Client: The target is BamF, a beta-barrel assembly complex subunit from Rhodobacterales: MLRPLLIVPICLAAACSNEASHLPNPLLLPGQAIATGIGNARYNARRSQVSAHVAQHHSALIAEITVGGGPRMTEAMDRARVPEDRRPVLLRRLREDIVLYSADAEALVVALMVHGG

The starting minibinder is: MSEEKLELMKEELLKFLEEMHKLFKKYPIPDPFKELFSEFRENALKNLKNADYDMIKQLMDDFQVILNLTPGYEEIYEVFEDFMKKVEEIHN

Consultant: The structures here are computed, so every effect on binding is a prediction rather than a measurement.

Client: What does K46I, in the binder's second helix, do?

Consultant: It gives a large predicted loss. The lysine only brushes target G116 and G117, yet with isoleucine the binder cannot be placed reliably. The swap trades a flexible, charged side chain for a branched, nonpolar one, but such faint contacts do not explain the size of the effect. The starting design remains the parent sequence.

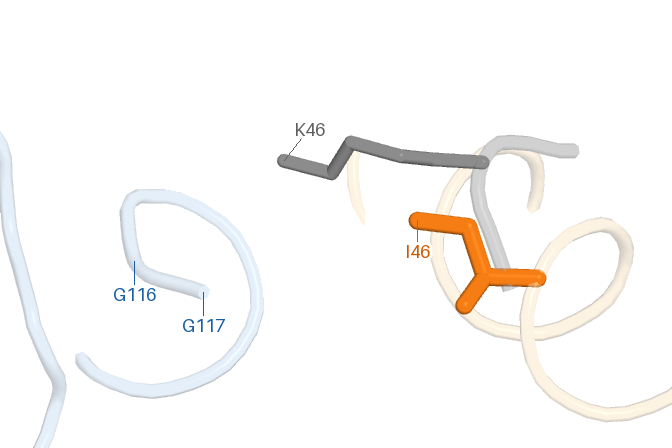
K46I overlaid on the parent's pose near target G116 and G117, with the old side chain gray, the new one orange and target residues blue. Here and below, any dashes link polar atoms that lie close in one sampled model; a bond that most other predictions lack is treated as absent in the text.

Client: What about E35K, E39D and N43E together, in the same helix?

Consultant: This mutant is predicted to impair binding severely and is set aside. In the parent, binder E35 grazes target R93, binder E39 forms a salt bridge with target R86 and rests against V114 and H115, and binder N43 hydrogen-bonds to target Y43 while touching V114. The mutant has no dependable bound arrangement. Shortening one acid and putting another beside a valine could both hurt, but their effects cannot be separated.

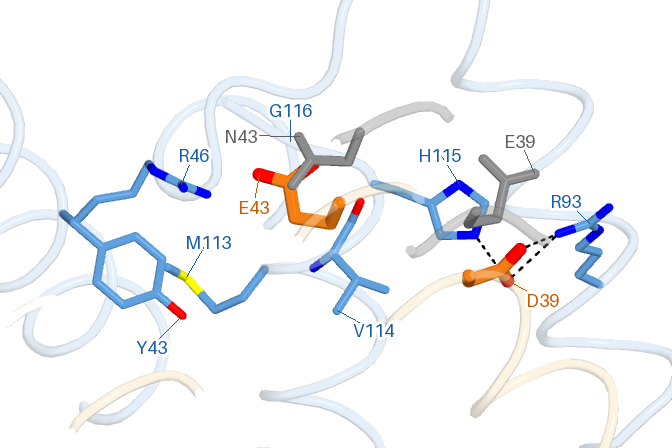
E39D and N43E with target Y43, R46, R93 and M113 through G116.

Client: And M55E, in the binder's third helix?

Consultant: The predicted loss is large, so methionine stays. It lies against target Y43, whereas the glutamate mutant finds no convincing position on the target. A pliable, nonpolar side chain probably suits that aromatic ring better than a charge that prefers water.

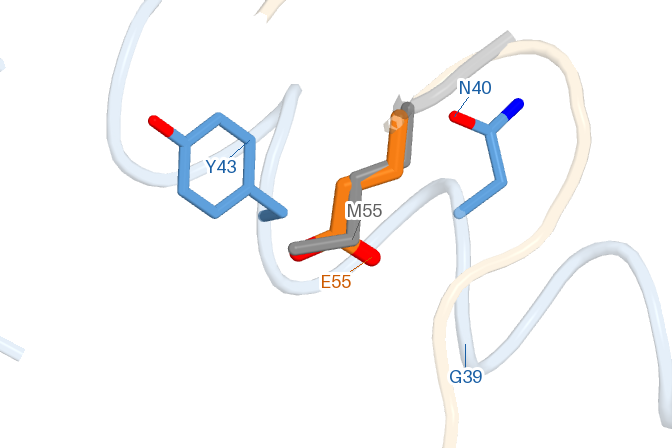
M55E overlaid on the parent's pose, with target G39, N40 and Y43.

Client: How does E42T, in the second helix, fare?

Consultant: Predicted binding is essentially unchanged. Neither side chain keeps in contact with the target. The binder shifts, and its N43 and K46 gain hydrogen bonds to the backbone of target M113 and G117, respectively. These bring no net benefit, and the swap is not kept.

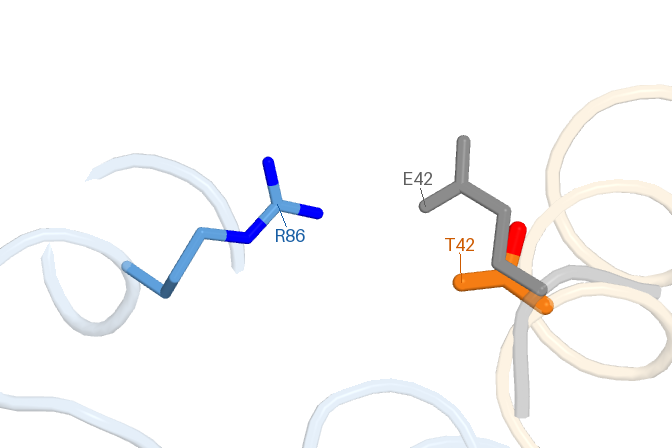
E42T with target R86.

Client: What happens with E35R, also in that helix?

Consultant: It brings a large predicted gain. Where glutamate merely skimmed target R93, arginine makes a salt bridge with target D97, suggesting that a long, positive side chain suits this acidic loop residue. The binder also resettles: its M55 meets target N40 and its L69 meets target D104, while its E39 loses the bridge to target R86 and its I66 leaves target V110. This mutant becomes the parent sequence.

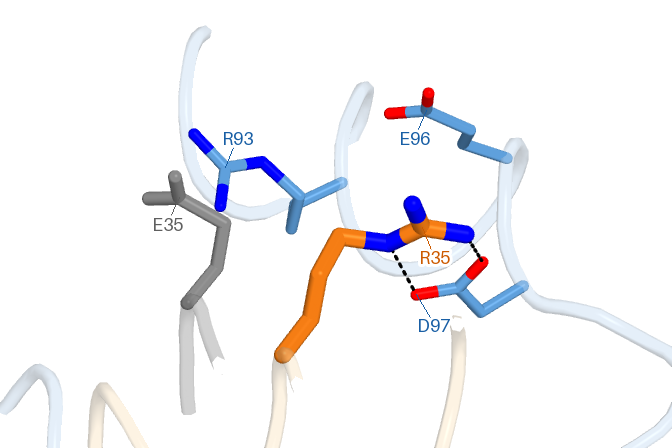
E35R with target R93, E96 and D97.

Client: On that parent, what does N43S do, two turns along the helix?

Consultant: It is predicted to be about neutral. The binder moves somewhat, but serine sits against target V114 just as asparagine does, so a smaller polar residue seems to be tolerated. The parent sequence keeps asparagine.

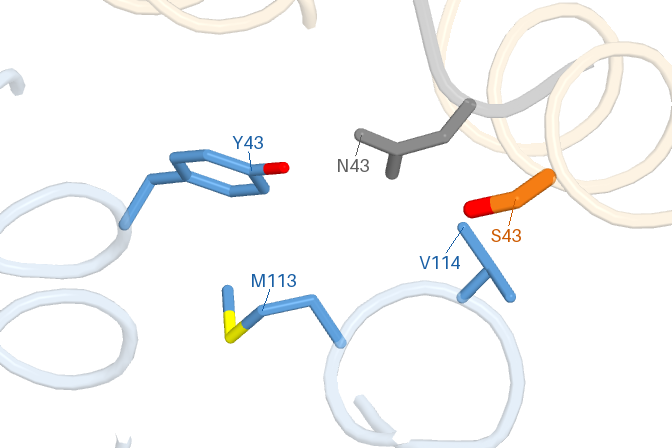
N43S with target Y43, M113 and V114.

Client: And N43H at the same position?

Consultant: Histidine is predicted to impair binding sharply, and it is dropped. The binder adopts a different orientation, exchanging asparagine's close contact with target V114 for glancing ones with R86, V114 and G116. Since serine is tolerated, the ring may be too bulky for this spot.

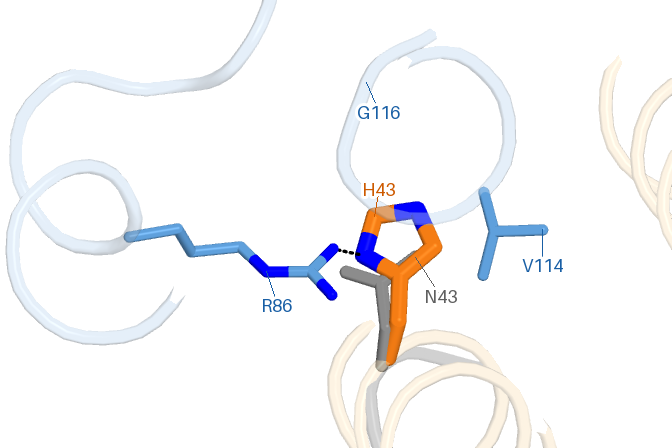
N43H with target R86, V114 and G116, the parent overlaid on the mutant's pose.

Client: What about D54N, early in the third helix?

Consultant: That is a predicted loss, so aspartate stays. Both side chains lightly touch target N44, and in the shifted complex binder D62 gains a hydrogen bond to target Y43. The two residues are nearly the same shape, which hints that the negative charge matters, although these contacts do not show why.

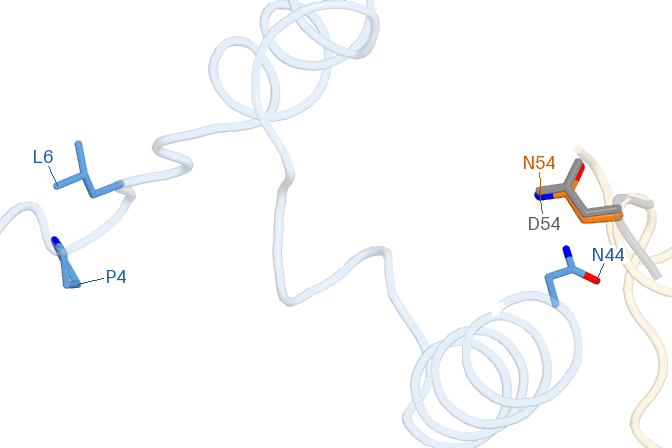
D54N with target P4, L6 and N44.

Client: Suppose K22E in the first helix is combined with Y77E and M84K in the fourth?

Consultant: Together they are predicted to improve binding, and all three enter the parent sequence. None of these positions holds a lasting target contact in the parent or the mutant. The binder shifts so that its N43 hydrogen-bonds to target Y43 and its M55 leaves target N40. The effect may be indirect, through overall charge or helix packing, and no single swap can take the credit.

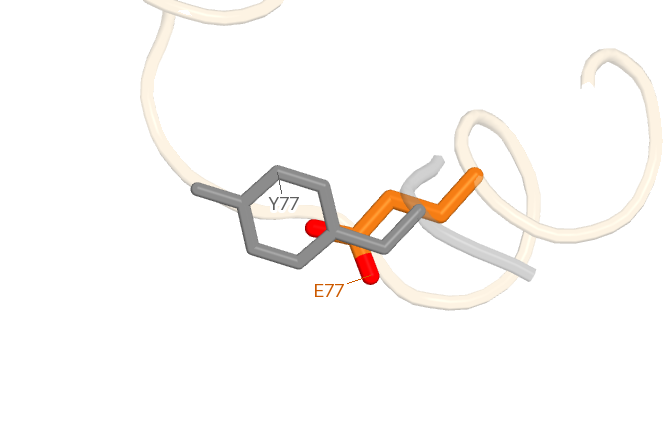
Y77E, with no target residue near enough to be drawn.

Client: How do D52S and Y73K, both in binder loops, fare alongside D54E?

Consultant: The trio yields a predicted loss and is not carried forward. Binder S52 hydrogen-bonds to target N40, which the aspartate simply leaned against. Position 54 still only grazes target N44, and position 73 has no stable contact either way. Target Y43 switches its hydrogen bond from binder N43 to binder D62. Nothing in these contacts clearly accounts for the result.

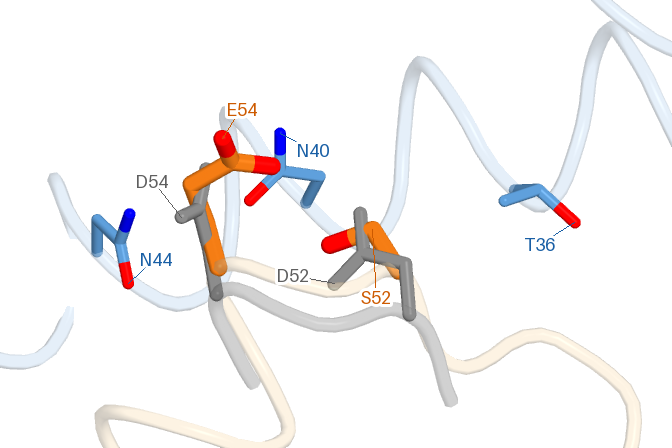
D52S and D54E with target T36, N40 and N44.

Client: What does R35Q do in the second helix?

Consultant: It causes a large predicted loss. Glutamine hydrogen-bonds to target R93, but the salt bridge to target D97 is gone. Binder E39 trades its hydrogen bond with target H115 for a bridge to R86, binder L69 moves from target D104 to A107, and binder I66 regains target V110. Arginine outperforms both glutamate and glutamine here, which points to its charge and reach, and it stays.

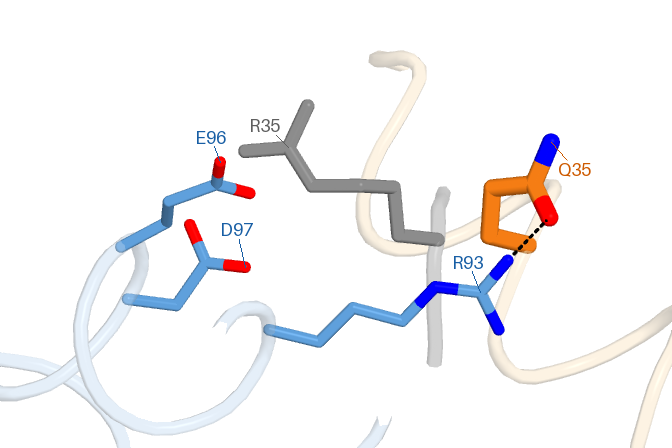
R35Q with target R93, E96 and D97.

Client: And F40D, further along that helix?

Consultant: Binding is predicted to suffer greatly. The phenylalanine presses against target V114, and with aspartate no reliable complex emerges. A short, charged side chain is probably a poor cover for a nonpolar valine. The parent sequence retains F40.

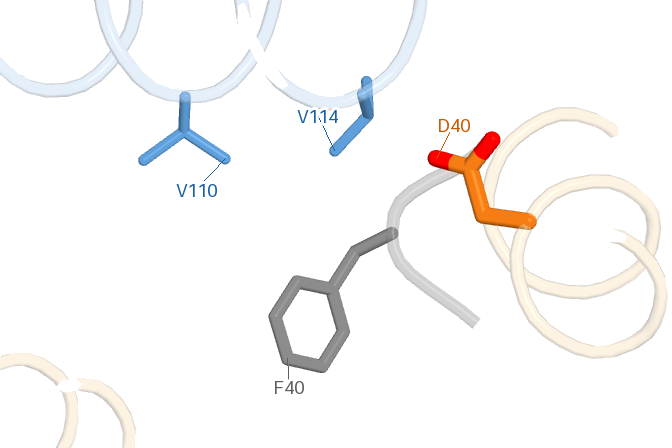
F40D overlaid on the parent's pose, with target V110 and V114.

Client: What about P32L and L36M in the second helix, plus V65L in the third?

Consultant: The result is a large predicted loss, and none is kept. Binder position 32 still contacts target D97, and binder L65 adds target A107 to valine's contacts with E106 and V110. However, binder M36 only skims target L100, whereas leucine nestled against target A111. Binder F33 and L69 lose target L100 and D104, respectively, and binder R35 nears the like-charged target R93. The bigger or longer side chains may collectively disturb a close fit, despite being nonpolar.

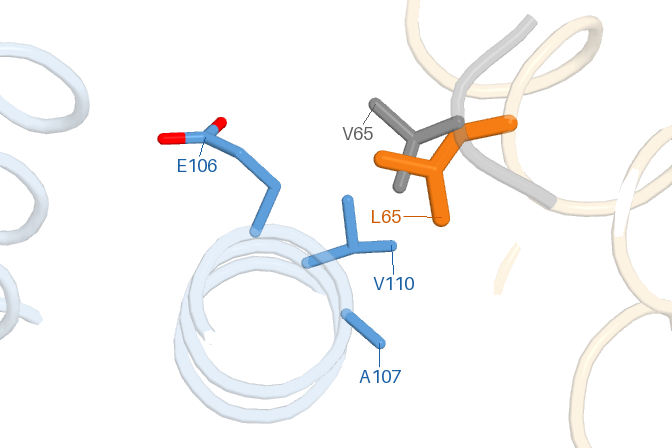
V65L with target E106, A107 and V110.

Client: How does L69V, in the third helix, compare?

Consultant: It leaves predicted binding about level. Valine preserves leucine's contacts with target L100 and D104, and binder I66 picks up target V110. A smaller aliphatic residue appears sufficient, but the parent sequence keeps leucine.

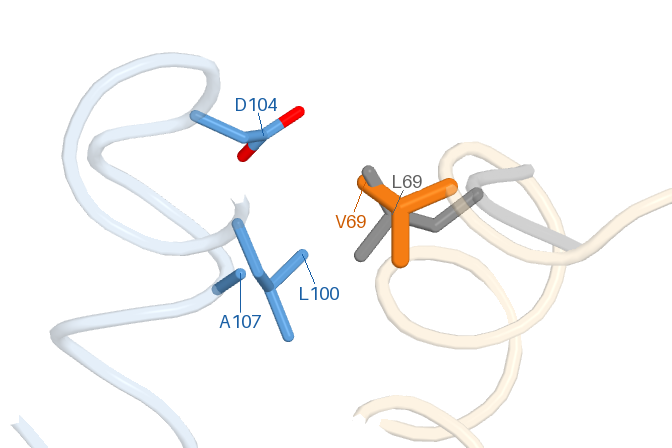
L69V with target L100, D104 and A107.

Client: What comes of P32K and E39H in the second helix, with D62Q in the third?

Consultant: This mutant is predicted to impair binding heavily and is discarded. In the parent, binder P32 rests on target D97, binder E39 touches target V114 and hydrogen-bonds to H115, and binder D62 forms a salt bridge with target R47 while touching V110. The mutant sits differently, with none of the new residues steadily engaging the target. Removing two acids with polar partners is a plausible cause, though no swap is isolated.

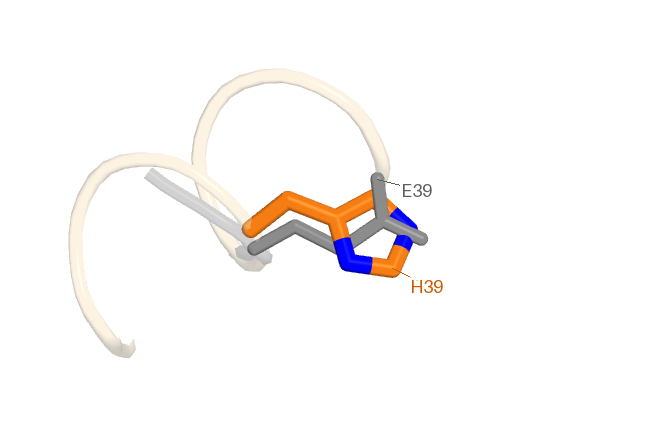
E39H, the parent overlaid on the mutant's pose, with no target residue near enough to be drawn.

Client: And F33W, N43L and L69I, across those same two helices?

Consultant: They produce a large predicted loss, leaving the parent sequence as it is. Binder W33 keeps the contact with target L100, and binder I69 keeps target L100 and D104. Binder L43 touches target Y43 and V114 but cannot make asparagine's hydrogen bond to the tyrosine, which bonds to binder D62 instead. Extra bulk or lost polarity might contribute, but such similar contacts explain little.

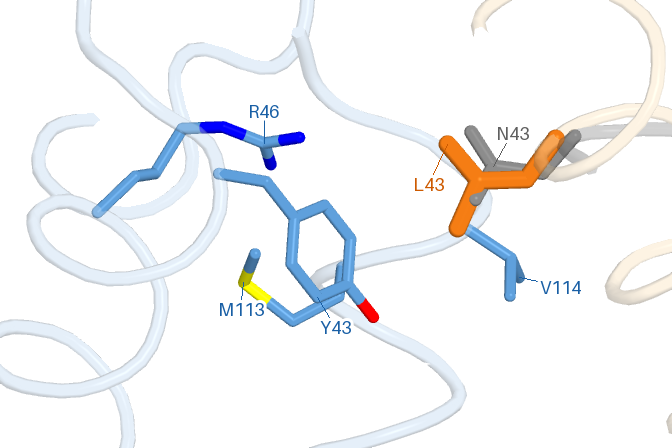
N43L with target Y43, R46, M113 and V114.

Client: What does L69P do on its own?

Consultant: A steep loss is predicted, so leucine stays. Proline gives up the contacts with target L100 and D104, the binder shifts, and the hydrogen bond to target Y43 passes from binder N43 to binder D62. Since valine is tolerated, shortness alone seems an unlikely cause. Proline lacks a backbone amide hydrogen and may distort the third helix.

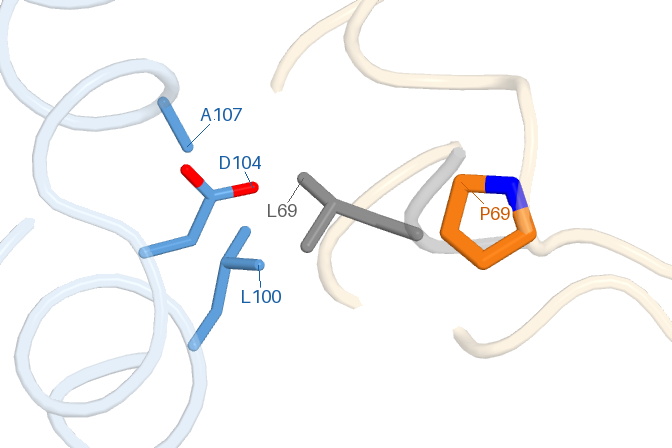
L69P with target L100, D104 and A107.

Client: What about Q58G, also in the third helix?

Consultant: It is predicted to improve binding and joins the parent sequence. Glutamine lies against target R47, while glycine only lightly meets target Y43, N44 and R47. Binder L36 gains target V110, and binder R35 settles against target R93 despite their like charges. Binder E39 loses target V114, and binder N43 loses its hydrogen bond to target Y43. Removing the side chain may let the helix seat more comfortably, though these mixed changes leave the reason uncertain.

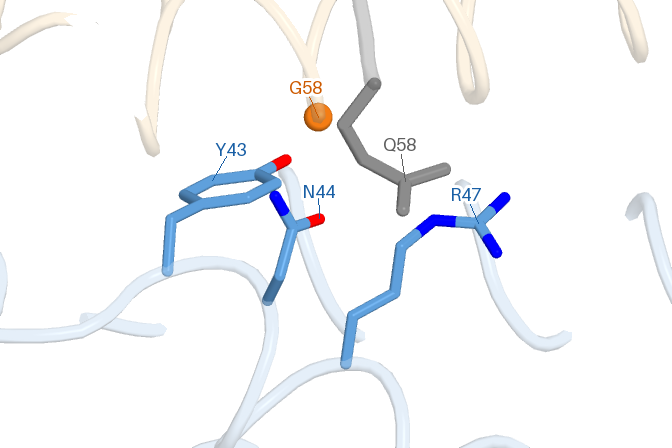
Q58G with target Y43, N44 and R47.

Client: Which design comes out best overall?

Consultant: The one carrying K22E, E35R, Q58G, Y77E and M84K, which shows a large predicted gain over the start and a confidently modelled interface. Its sequence is: MSEEKLELMKEELLKFLEEMHELFKKYPIPDPFKRLFSEFRENALKNLKNADYDMIKGLMDDFQVILNLTPGYEEIEEVFEDFKKKVEEIHN

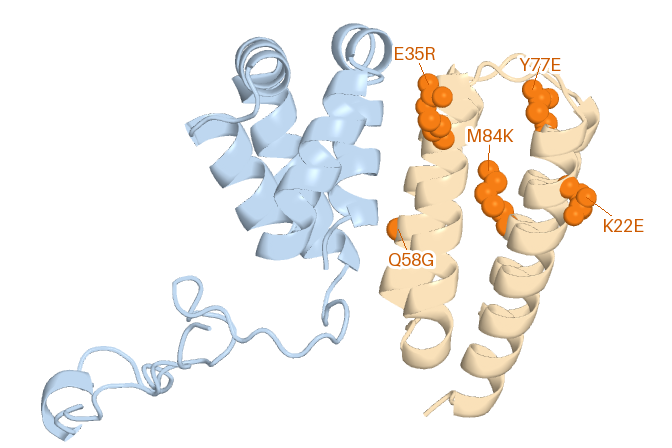
The whole final complex, with the target pale blue, the binder pale orange and side chains that differ from the start as orange spheres.

Client: So what does this target want from a binder?

Consultant: The predictions favor a nonpolar patch on the binder's second and third helices. Binder P32, F33 and L69 gather around target L100, while binder L36, F40 and V65 cover target A107, V110, A111 and V114. Binder M55 and L59 lie against target Y43. Position 69 accepts leucine or valine.

Around that patch, they favor matched charges, most clearly arginine at binder position 35 facing target D97. In the final model, binder E39 pairs with target R93 and H115, binder D54 with target R42 and N44, and binder D62 with target R47 and Y43. A small polar residue suits binder position 43, glycine is preferred to glutamine at 58, and lysine to isoleucine at 46.

They argue against acids at binder positions 40 and 55, histidine at 43, proline at 69, and neutral amides at 35 or 54. Enlarging several interface residues at once is also disfavored, even when the replacements are nonpolar.